Target, the lipoyl-binding domain of probable glycine cleavage system H protein 1 from Sulfolobus acidocaldarius: IATVGITDYAQKKLKDIVGIELPQVGREVTIGEQVAVVESVKAAADIFSPLSGSVLEVNKELQSSPETINKDPYGRGWIFKLK

Starting antibody Fv: VH: QVQLVQSGAEVKKPGASVKVSCKGSGYTFTDHAIHWVRQAPGQRLEWIGEIDPRHHVAYYNQKFKGRVTLTVDISASTAYMELSSLRSEDTAVYYCARRIVLPNMDIYLDVWGQGTLVTVSS VL: DVVMTQSPLSLPVTPGEPASISCRSSQSLDDSDGDSYLNWYLQKPGQSPQLLIYGASNRASGVPDRFSGSGSGTDFTLKISRVEAEDVGVYYCMQVFDFPYTFGQGTKVEIK

Predicted starting complex, target first:
């Protein structure tokens, strides 16, 4: 099981994150496929899968509190999990 | 030697899409992001977005949100920019350019492709 | 968006004389460490842009030492100590501090 998010480097480039499009649980993805979209006040970002697999879980907290990605990108700011 | 080679010129009608390729050679493709920049006739350069294969992310200028998609094929060392719903004001030369991602935070475009003219006319 | 304003927009110059190009930004381009996120490019006639200066003052590899950059905050300058015939073209400043990255209008340098 792999937990996918963005790096501290990436969240600093985006600055204030205001929205996210999460993938559907159960979706089959391939390495390099666009899986999520993060929006900030300055830019939109496509998040690609680093691995092939099925989406096991998504972080629904981010739909109401996308700024969690800025505050804790390696912890509470995780985006989706693959198997 | 380090090189970015882009696909050839395109002529499109309004409402169509265009996909421009940018093949990198002479370097480790995943060590650099690819930026896309366009220049309409007589206009300043305009940043479209960047794709970073190391961090698995693409960033877009909000002006193009919903119309531009950046992708990479790492095995082919090639980046792609697709622009949809073309309008006459999208007529421009489209450039790819690379930026080192690691090991530092220096942000500059050191190698540029030769440019791809996209003409949108009815 | 960060607005980049160059002056002059047209700069006719006599070979051998100095040239100076100003670039101003609508907000500071400095990070908390004092590093400036401002680059300079030259687009020669019929060519792709080429990097001259990064980080306001660092010459890119292969760029002659007659080119120098300076400035911080919102005010930046590119200087050419002795303009040569091969220096003609359009010079752009580019901020890479904040998305979307933006360019100045360009300064066309030409031999008079």
């Amino acid at each position: 099981i792999a937990t996918v998010g963005i790096t501290d480097y990436a969240q600093k480039k985006l600055k204030d994150i205001v929205g996210i499009e999460l993938p559907q649980v159960g979706r089959e993805v391939t390495i390099g496929e666009q899986v999520a979209v993060v929006e900030s006040v300055k830019a939109a970002a496509d998040i690609f899968s680093p691995l092939s697999g099925s989406v096991l879980e998504v972080n629904k907290e981010l739909q109401s509190s996308p700024e969690t990605i800025n505050k804790d990108p390696y912890g509470r700011g995780w985006i989706f999990k693959l198997k | 030697q380090v090189q970015l080679v882009q696909s050839g010129a395109e002529v499109k009608k309004p409402g169509a899409s265009v996909k421009v390729s940018c093949k990198g050679s002479g370097y480790t493709f995943t060590d650099h992001a690819i930026h896309w920049v366009r220049q309409a006739p007589g206009q300043r350069l305009e940043w479209i977005g960047e794709i970073d294969p190391r961090h698995h992310v693409a960033y877009y200028n909000q002006k193009f949100k919903g119309r531009v998609t950046l992708t990479v094929d790492i095995s082919a060392s090639t980046a792609y920019m697709e622009l949809s719903s073309l309008r006459s004001e999208d007529t421009a030369v489209y450039y790819c350019a690379r930026r080192i991602v690691l090991p530092n935070m220096d942000i500059y475009l050191d190698v540029w492709g030769q440019g791809t003219l996209v003409t949108v006319s009815s | 968006d960060v607005v980049m304003t160059q002056s002059p927009l047209s700069l006719p110059v006599t070979p051998g004389e100095p040239a100076s190009i100003s670039c101003r930004s609508s907000q500071s381009l400095d990070d908390s460490d004092g590093d400036s996120y401002l680059n300079w490019y030259l687009q020669k006639p019929g060519q792709s842009p080429q990097l001259l200066i990064y980080g306001a003052s660092n010459r890119a590899s292969g760029v002659p030492d007659r080119f120098s950059g300076s400035g911080s905050g919102t005010d930046f300058t590119l200087k050419i100590s002795r303009v040569e015939a091969e220096d003609v073209g359009v010079y752009y400043c580019m901020q890479v501090f904040d998305f979307p990255y933006t360019f100045g209008q360009g300064t066309k340098v030409e031999i008079k």

Antibody residues carry the prefix H: (heavy) or L: (light) and are numbered sequentially along each chain. Unprefixed residues belong to the target.

The site comprised a helix bearing Tyr9, Ala10, Lys13 and Leu14, a strand running from Ala44 to Phe48, and nearby residues including the loop lysines Lys15 and Lys42. In the starting design, CDR-H2 and the adjoining framework paired with the strand through backbone hydrogen bonds. CDR-H3 met the helix, and CDR-L3 faced the loop lysines. All structures and binding effects were computed, not measured.

## Variant 1: H:Y59V

H:Y59V weakened predicted binding to the target. In CDR-H2, H:Tyr59 had rested against Ala10, Lys13 and Leu14. With valine the complex could not be modelled reliably, so the new contacts were unknown. A short, branched side chain probably could not cover the helix as the ring had. Tyrosine was kept.

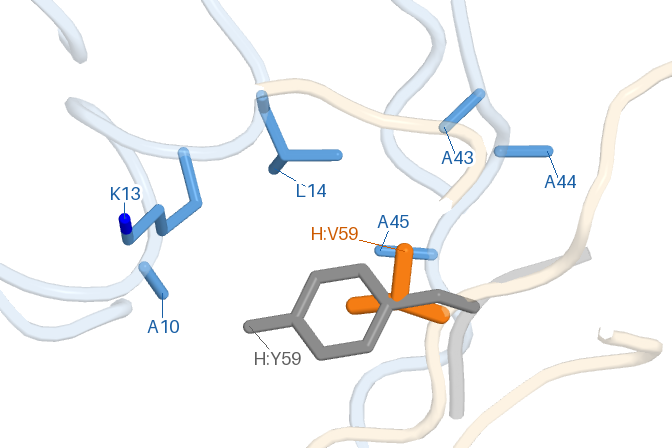
H:Y59V near Ala10, Lys13 and Leu14, with the old side chain gray, the new one orange and target residues blue. Here and below, any dashes link polar atoms that lie close in one sampled model; some don't hold up in repeat predictions, and the text doesn't count them.

## Variant 2: L:F97W

L:F97W yielded a binder predicted to grip the target about as firmly as the running best. In CDR-L3, L:Phe97 had made no consistent contact, and tryptophan only grazed Lys15, while H:Tyr60 lost its packing against Ala44. The larger ring seemed to add little, and the starting design remained the running best.

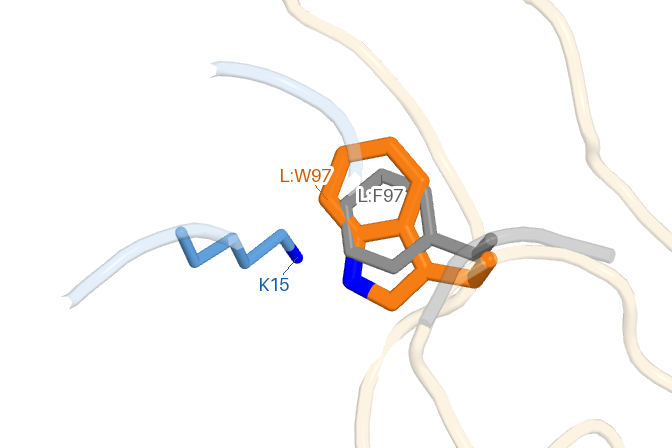
L:F97W beside target Lys15.

## Variant 3: H:R99Y

With H:R99Y, the binder was predicted to grip the target better. H:Arg99 in CDR-H3 had hydrogen-bonded to Tyr9, but had also placed a positive charge near Lys13. Tyrosine touched both only lightly, and packing was lost between H:Val57 and Ile47 and between H:Tyr60 and Ala44. Relief of charge repulsion likely outweighed those losses. This variant became the running best.

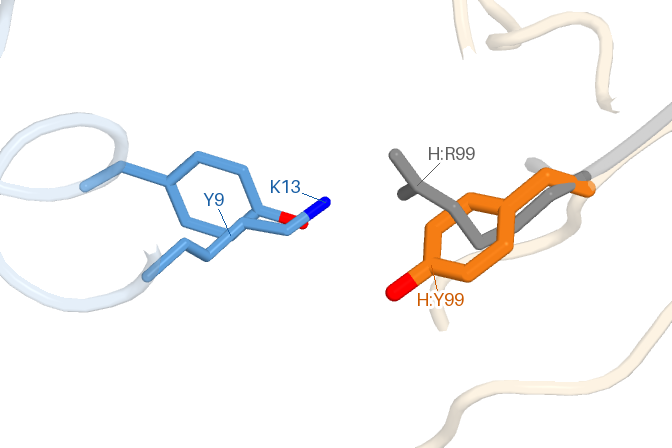
H:R99Y with target Tyr9 and Lys13.

## Variant 4: H:V57I

The binder bearing H:V57I outperformed the running best in predicted binding. H:Val57 in CDR-H2 had only skimmed Ala10 and the strand from Ala45 to Phe48, whereas isoleucine settled against Ala45 and Ile47. Its extra carbon probably filled a hydrophobic gap while preserving the beta-branching that suits a strand. The replacement was carried forward.

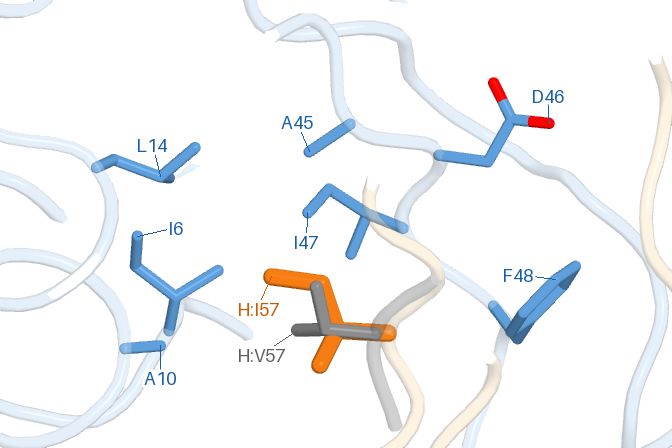
H:V57I among target Ala10, Ala45, Ile47 and their neighbours.

## Variant 5: L:D98R

What L:D98R did to computed binding was weaken it sharply. L:Asp98 in CDR-L3 had formed salt bridges with Lys15 and Lys42 and had lain against the latter. Arginine gave up these contacts and brought its positive charge close to Lys15, apparently turning attraction into repulsion. Aspartate was kept.

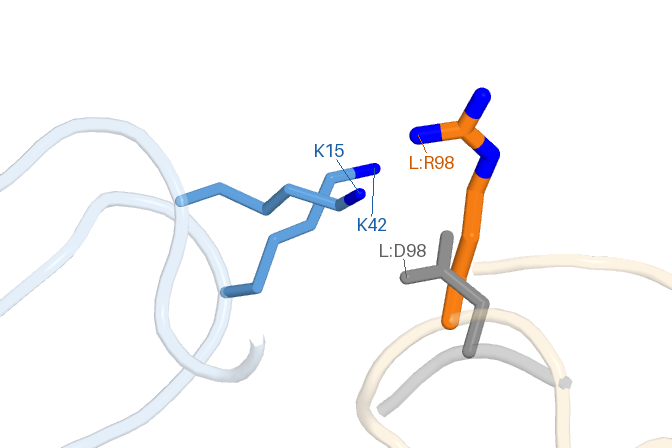
L:D98R with target Lys15 and Lys42.

## Variant 6: H:I107E + L:F99L

Predicted binding after H:I107E + L:F99L was better than that of the running best. In CDR-H3, H:Ile107 had lacked a stable contact, while glutamate hydrogen-bonded to Tyr9. In CDR-L3, L:Phe99 had contacted Lys13, Lys42 and Ala43, of which leucine retained only Lys13. Elsewhere, H:Met105 replaced H:His55 against Tyr9, and L:Tyr101 gained a hydrogen bond to Lys13.

An added acid plausibly suited this lysine-rich site, and the smaller leucine may have let its neighbours settle, but their contributions could not be separated. Both entered the running best.

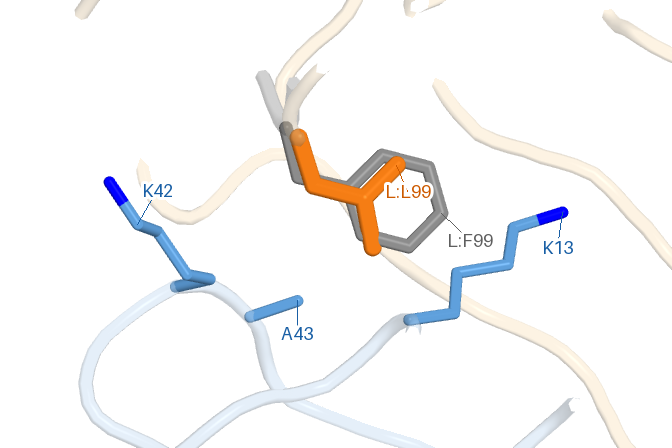
L:F99L with target Lys13, Lys42 and Ala43.

## Variant 7: H:D52Y + L:L99F

H:D52Y + L:L99F greatly weakened modelled binding. The antibody adopted a different pose. H:Asp52 in CDR-H2 had held no lasting contact, but tyrosine lay against Val41 and Lys42. The restored L:Phe99 lost leucine's contact with Lys13 and merely brushed Lys15. Since phenylalanine had been compatible with the original pose earlier, the tyrosine was the likelier cause of the shift, though it was not tested alone. Neither was kept.

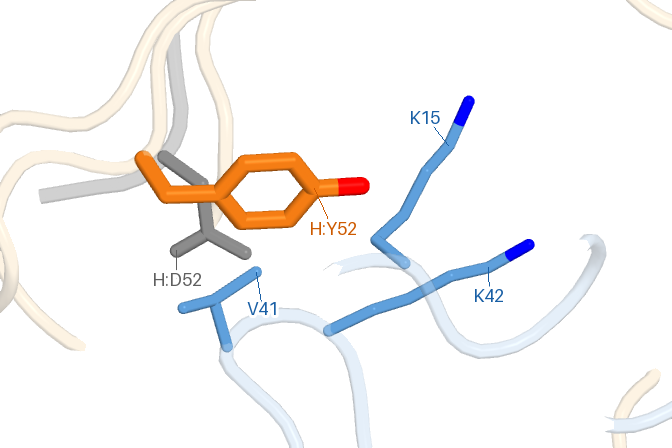
H:D52Y with target Lys15, Val41 and Lys42, the old binder superimposed on the new pose.

## Variant 8: H:H56Y + H:Y59H

H:H56Y + H:Y59H yielded a binder expected to grip far less firmly than the running best. In CDR-H2, H:Tyr56 preserved histidine's backbone hydrogen bond to Phe48 and its packing against Phe48 and Pro50. H:His59 kept Leu14 but lost Ala10 and Lys13, and the bond from L:Tyr101 to Lys13 disappeared. Reduced coverage of the helix would fit variant 1, although a cost from H:H56Y could not be excluded. The pair was dropped.

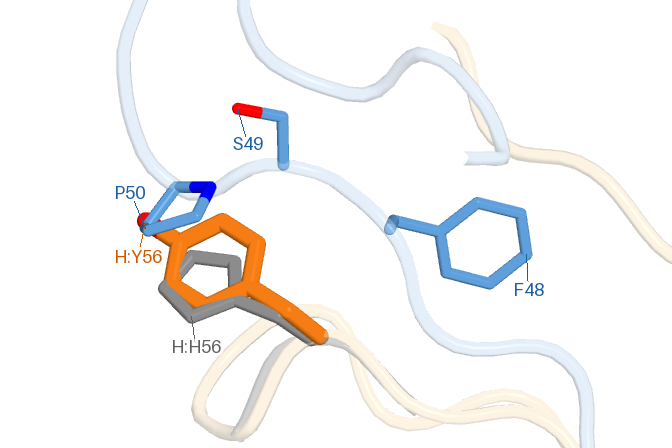
H:H56Y with target Phe48, Ser49 and Pro50.

## Variant 9: L:D98Y

With L:D98Y, the binder's predicted grip was far worse. No dependable pose emerged to show what tyrosine touched. A neutral ring could not reproduce aspartate's salt bridges to Lys15 and Lys42, which suggested that losing the acid was costly even without adding a positive charge. The running best stood.

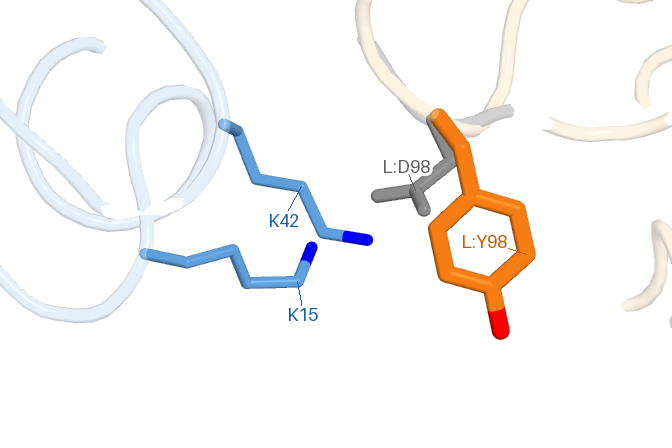
L:D98Y with target Lys15 and Lys42, the variant superimposed on the earlier design's pose.

## Variant 10: H:A58R + L:L99Q

The binder bearing H:A58R + L:L99Q fell far short of the running best in computed binding. H:Ala58 in CDR-H2 had made a backbone hydrogen bond to Asp46 and rested on Phe48. Arginine kept both and added packing and a salt bridge with Asp46, while L:Gln99 contacted Ala43 instead of Lys13.

Elsewhere, H:Tyr59 gained contact with Ala45 and H:Val101 with Tyr9. However, H:Ile57 lost Ile47, L:Asp98 no longer packed against Lys42, and L:Tyr101 lost its bond to Lys13. The new salt bridge apparently could not offset the wider disturbance, and neither replacement was retained.

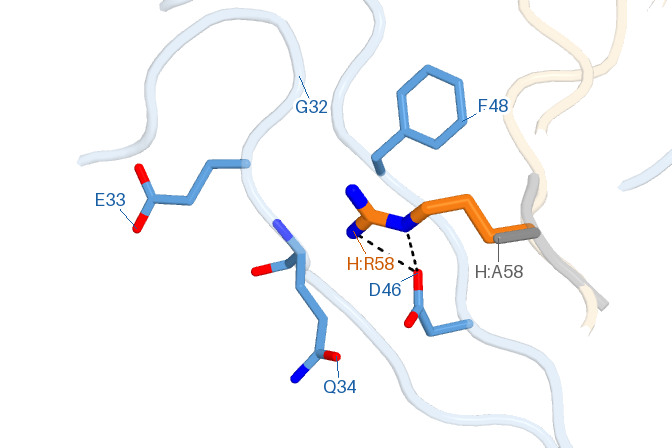
H:A58R with target Glu33, Asp46, Phe48 and nearby residues.

## Variant 11: H:A58T

The effect of H:A58T was to weaken predicted binding greatly. Threonine maintained the backbone bond to Asp46 but lost alanine's contact with Phe48, while H:Val101 gained contact with Tyr9. A branched, polar side chain may have fitted poorly where the two backbones paired. Alanine stayed.

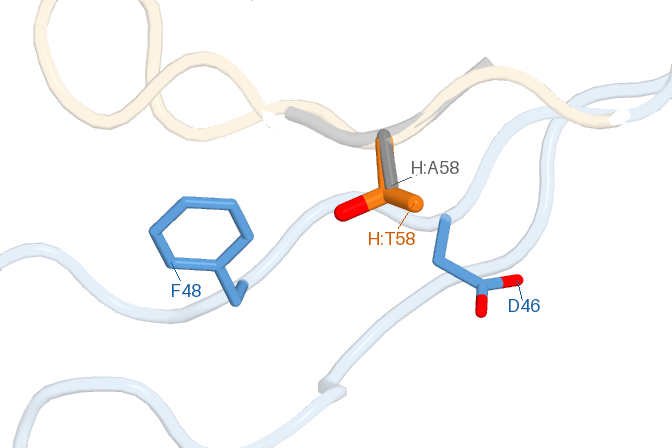
H:A58T with target Asp46 and Phe48.

## Variant 12: L:D98W

Modelled binding after L:D98W was far worse than that of the running best. The pose was too uncertain to assign contacts. Like arginine and tyrosine, tryptophan added bulk and removed the charge that paired with Lys15 and Lys42, the probable reason all three fared poorly. It was set aside.

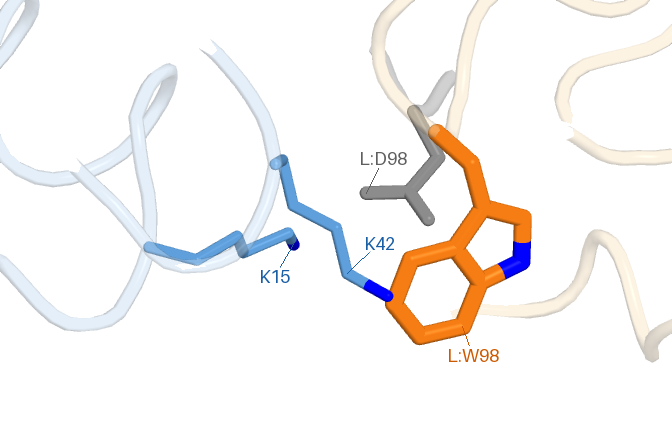
L:D98W with target Lys15 and Lys42.

## Variant 13: H:I57H

H:I57H severely weakened predicted binding. Isoleucine had nestled against Ala45 and Ile47, whereas the histidine variant could not be placed with confidence. A flat, polar ring presumably matched this hydrophobic patch less well than an aliphatic side chain. Isoleucine was retained.

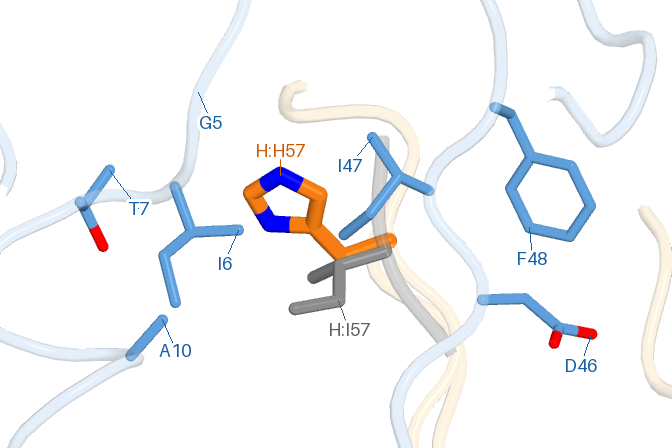
H:I57H with target Ile6, Ala10, Ile47 and surrounding residues.

## Variant 14: L:L99Q

L:L99Q yielded a binder predicted to hold the target much less firmly than the running best. Leucine's packing against Lys13 gave way to glancing contacts with Lys13, Lys42 and Ala43. L:Asp98 lost its packing against Lys42, although H:His55 regained Tyr9. The polar amide seemed a poor partner for the hydrocarbon stem of Lys13, and could have accounted for much of the loss in variant 10. Leucine stayed.

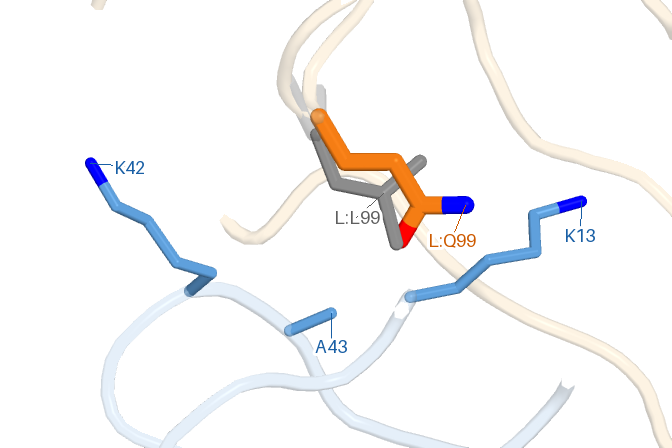
L:L99Q with target Lys13, Lys42 and Ala43.

## Variant 15: L:L99V

With L:L99V, the binder was expected to grip the target far worse. Valine still lay against Lys13, as leucine had, but L:Asp98 again lost its packing against Lys42. The shorter side chain may have shifted CDR-L3, though the contacts did not explain so large a drop. The running best was unchanged.

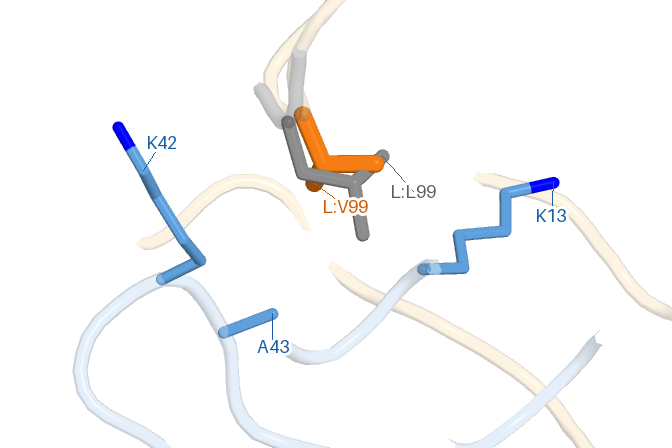
L:L99V with target Lys13, Lys42 and Ala43.

## Variant 16: H:A58I

The binder bearing H:A58I underperformed the running best in predicted binding. Isoleucine preserved alanine's backbone bond and Phe48 contact and added packing against Asp46, while H:Val101 reached Tyr9. These contacts did not explain the decline. Bulk may have strained the backbone pairing, with the retained Phe48 contact making the penalty milder than threonine's. Alanine was kept.

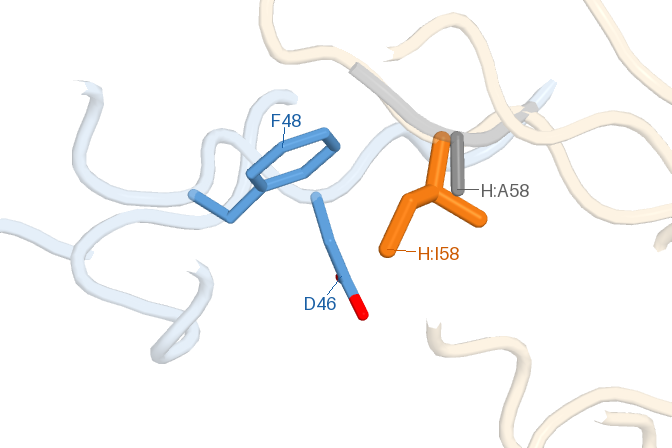
H:A58I with target Asp46 and Phe48.

## The overall best

Variant 6 was the overall best, carrying H:V57I + H:R99Y + H:I107E + L:F99L. Its predicted binding was far better than that of the starting design, and its interface was modelled with confidence.

Final sequence: VH: QVQLVQSGAEVKKPGASVKVSCKGSGYTFTDHAIHWVRQAPGQRLEWIGEIDPRHHIAYYNQKFKGRVTLTVDISASTAYMELSSLRSEDTAVYYCARYIVLPNMDEYLDVWGQGTLVTVSS VL: DVVMTQSPLSLPVTPGEPASISCRSSQSLDDSDGDSYLNWYLQKPGQSPQLLIYGASNRASGVPDRFSGSGSGTDFTLKISRVEAEDVGVYYCMQVFDLPYTFGQGTKVEIK

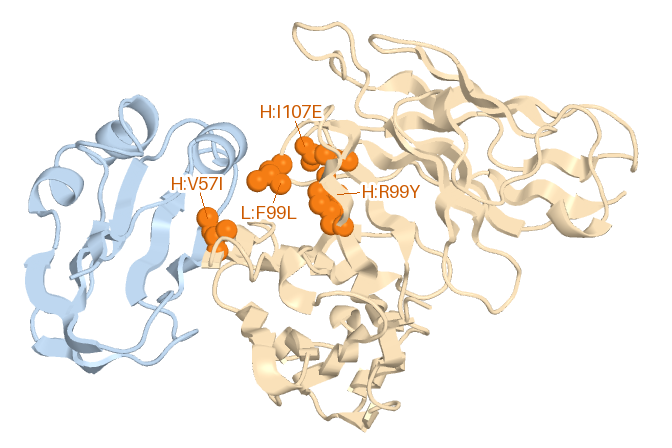
The whole final complex, with the target pale blue, the binder pale orange and side chains that differ from the start as orange spheres.

## What this target wants

Along the target strand, the predictions favored backbone pairing through H:His56, H:Ala58 and H:Tyr60. Isoleucine suited H:57 better than valine or histidine. Small alanine was best at H:58, even when a larger residue added contacts.

On the helix, they favored a broad tyrosine ring at H:59 and neutral tyrosine over arginine at H:99. H:Glu107, bonded to Tyr9, and L:Leu99, against Lys13, were favored as a pair, and neither valine nor glutamine could stand in for that leucine.

The preferred design met the target's lysines with acids: L:Asp98 for Lys15 and Lys42, and H:Glu50, which was never varied, for Lys13. The predictions argued against positive charge beside these lysines, any tested substitute for L:Asp98, polar side chains at H:57 or L:99, and added bulk at H:58.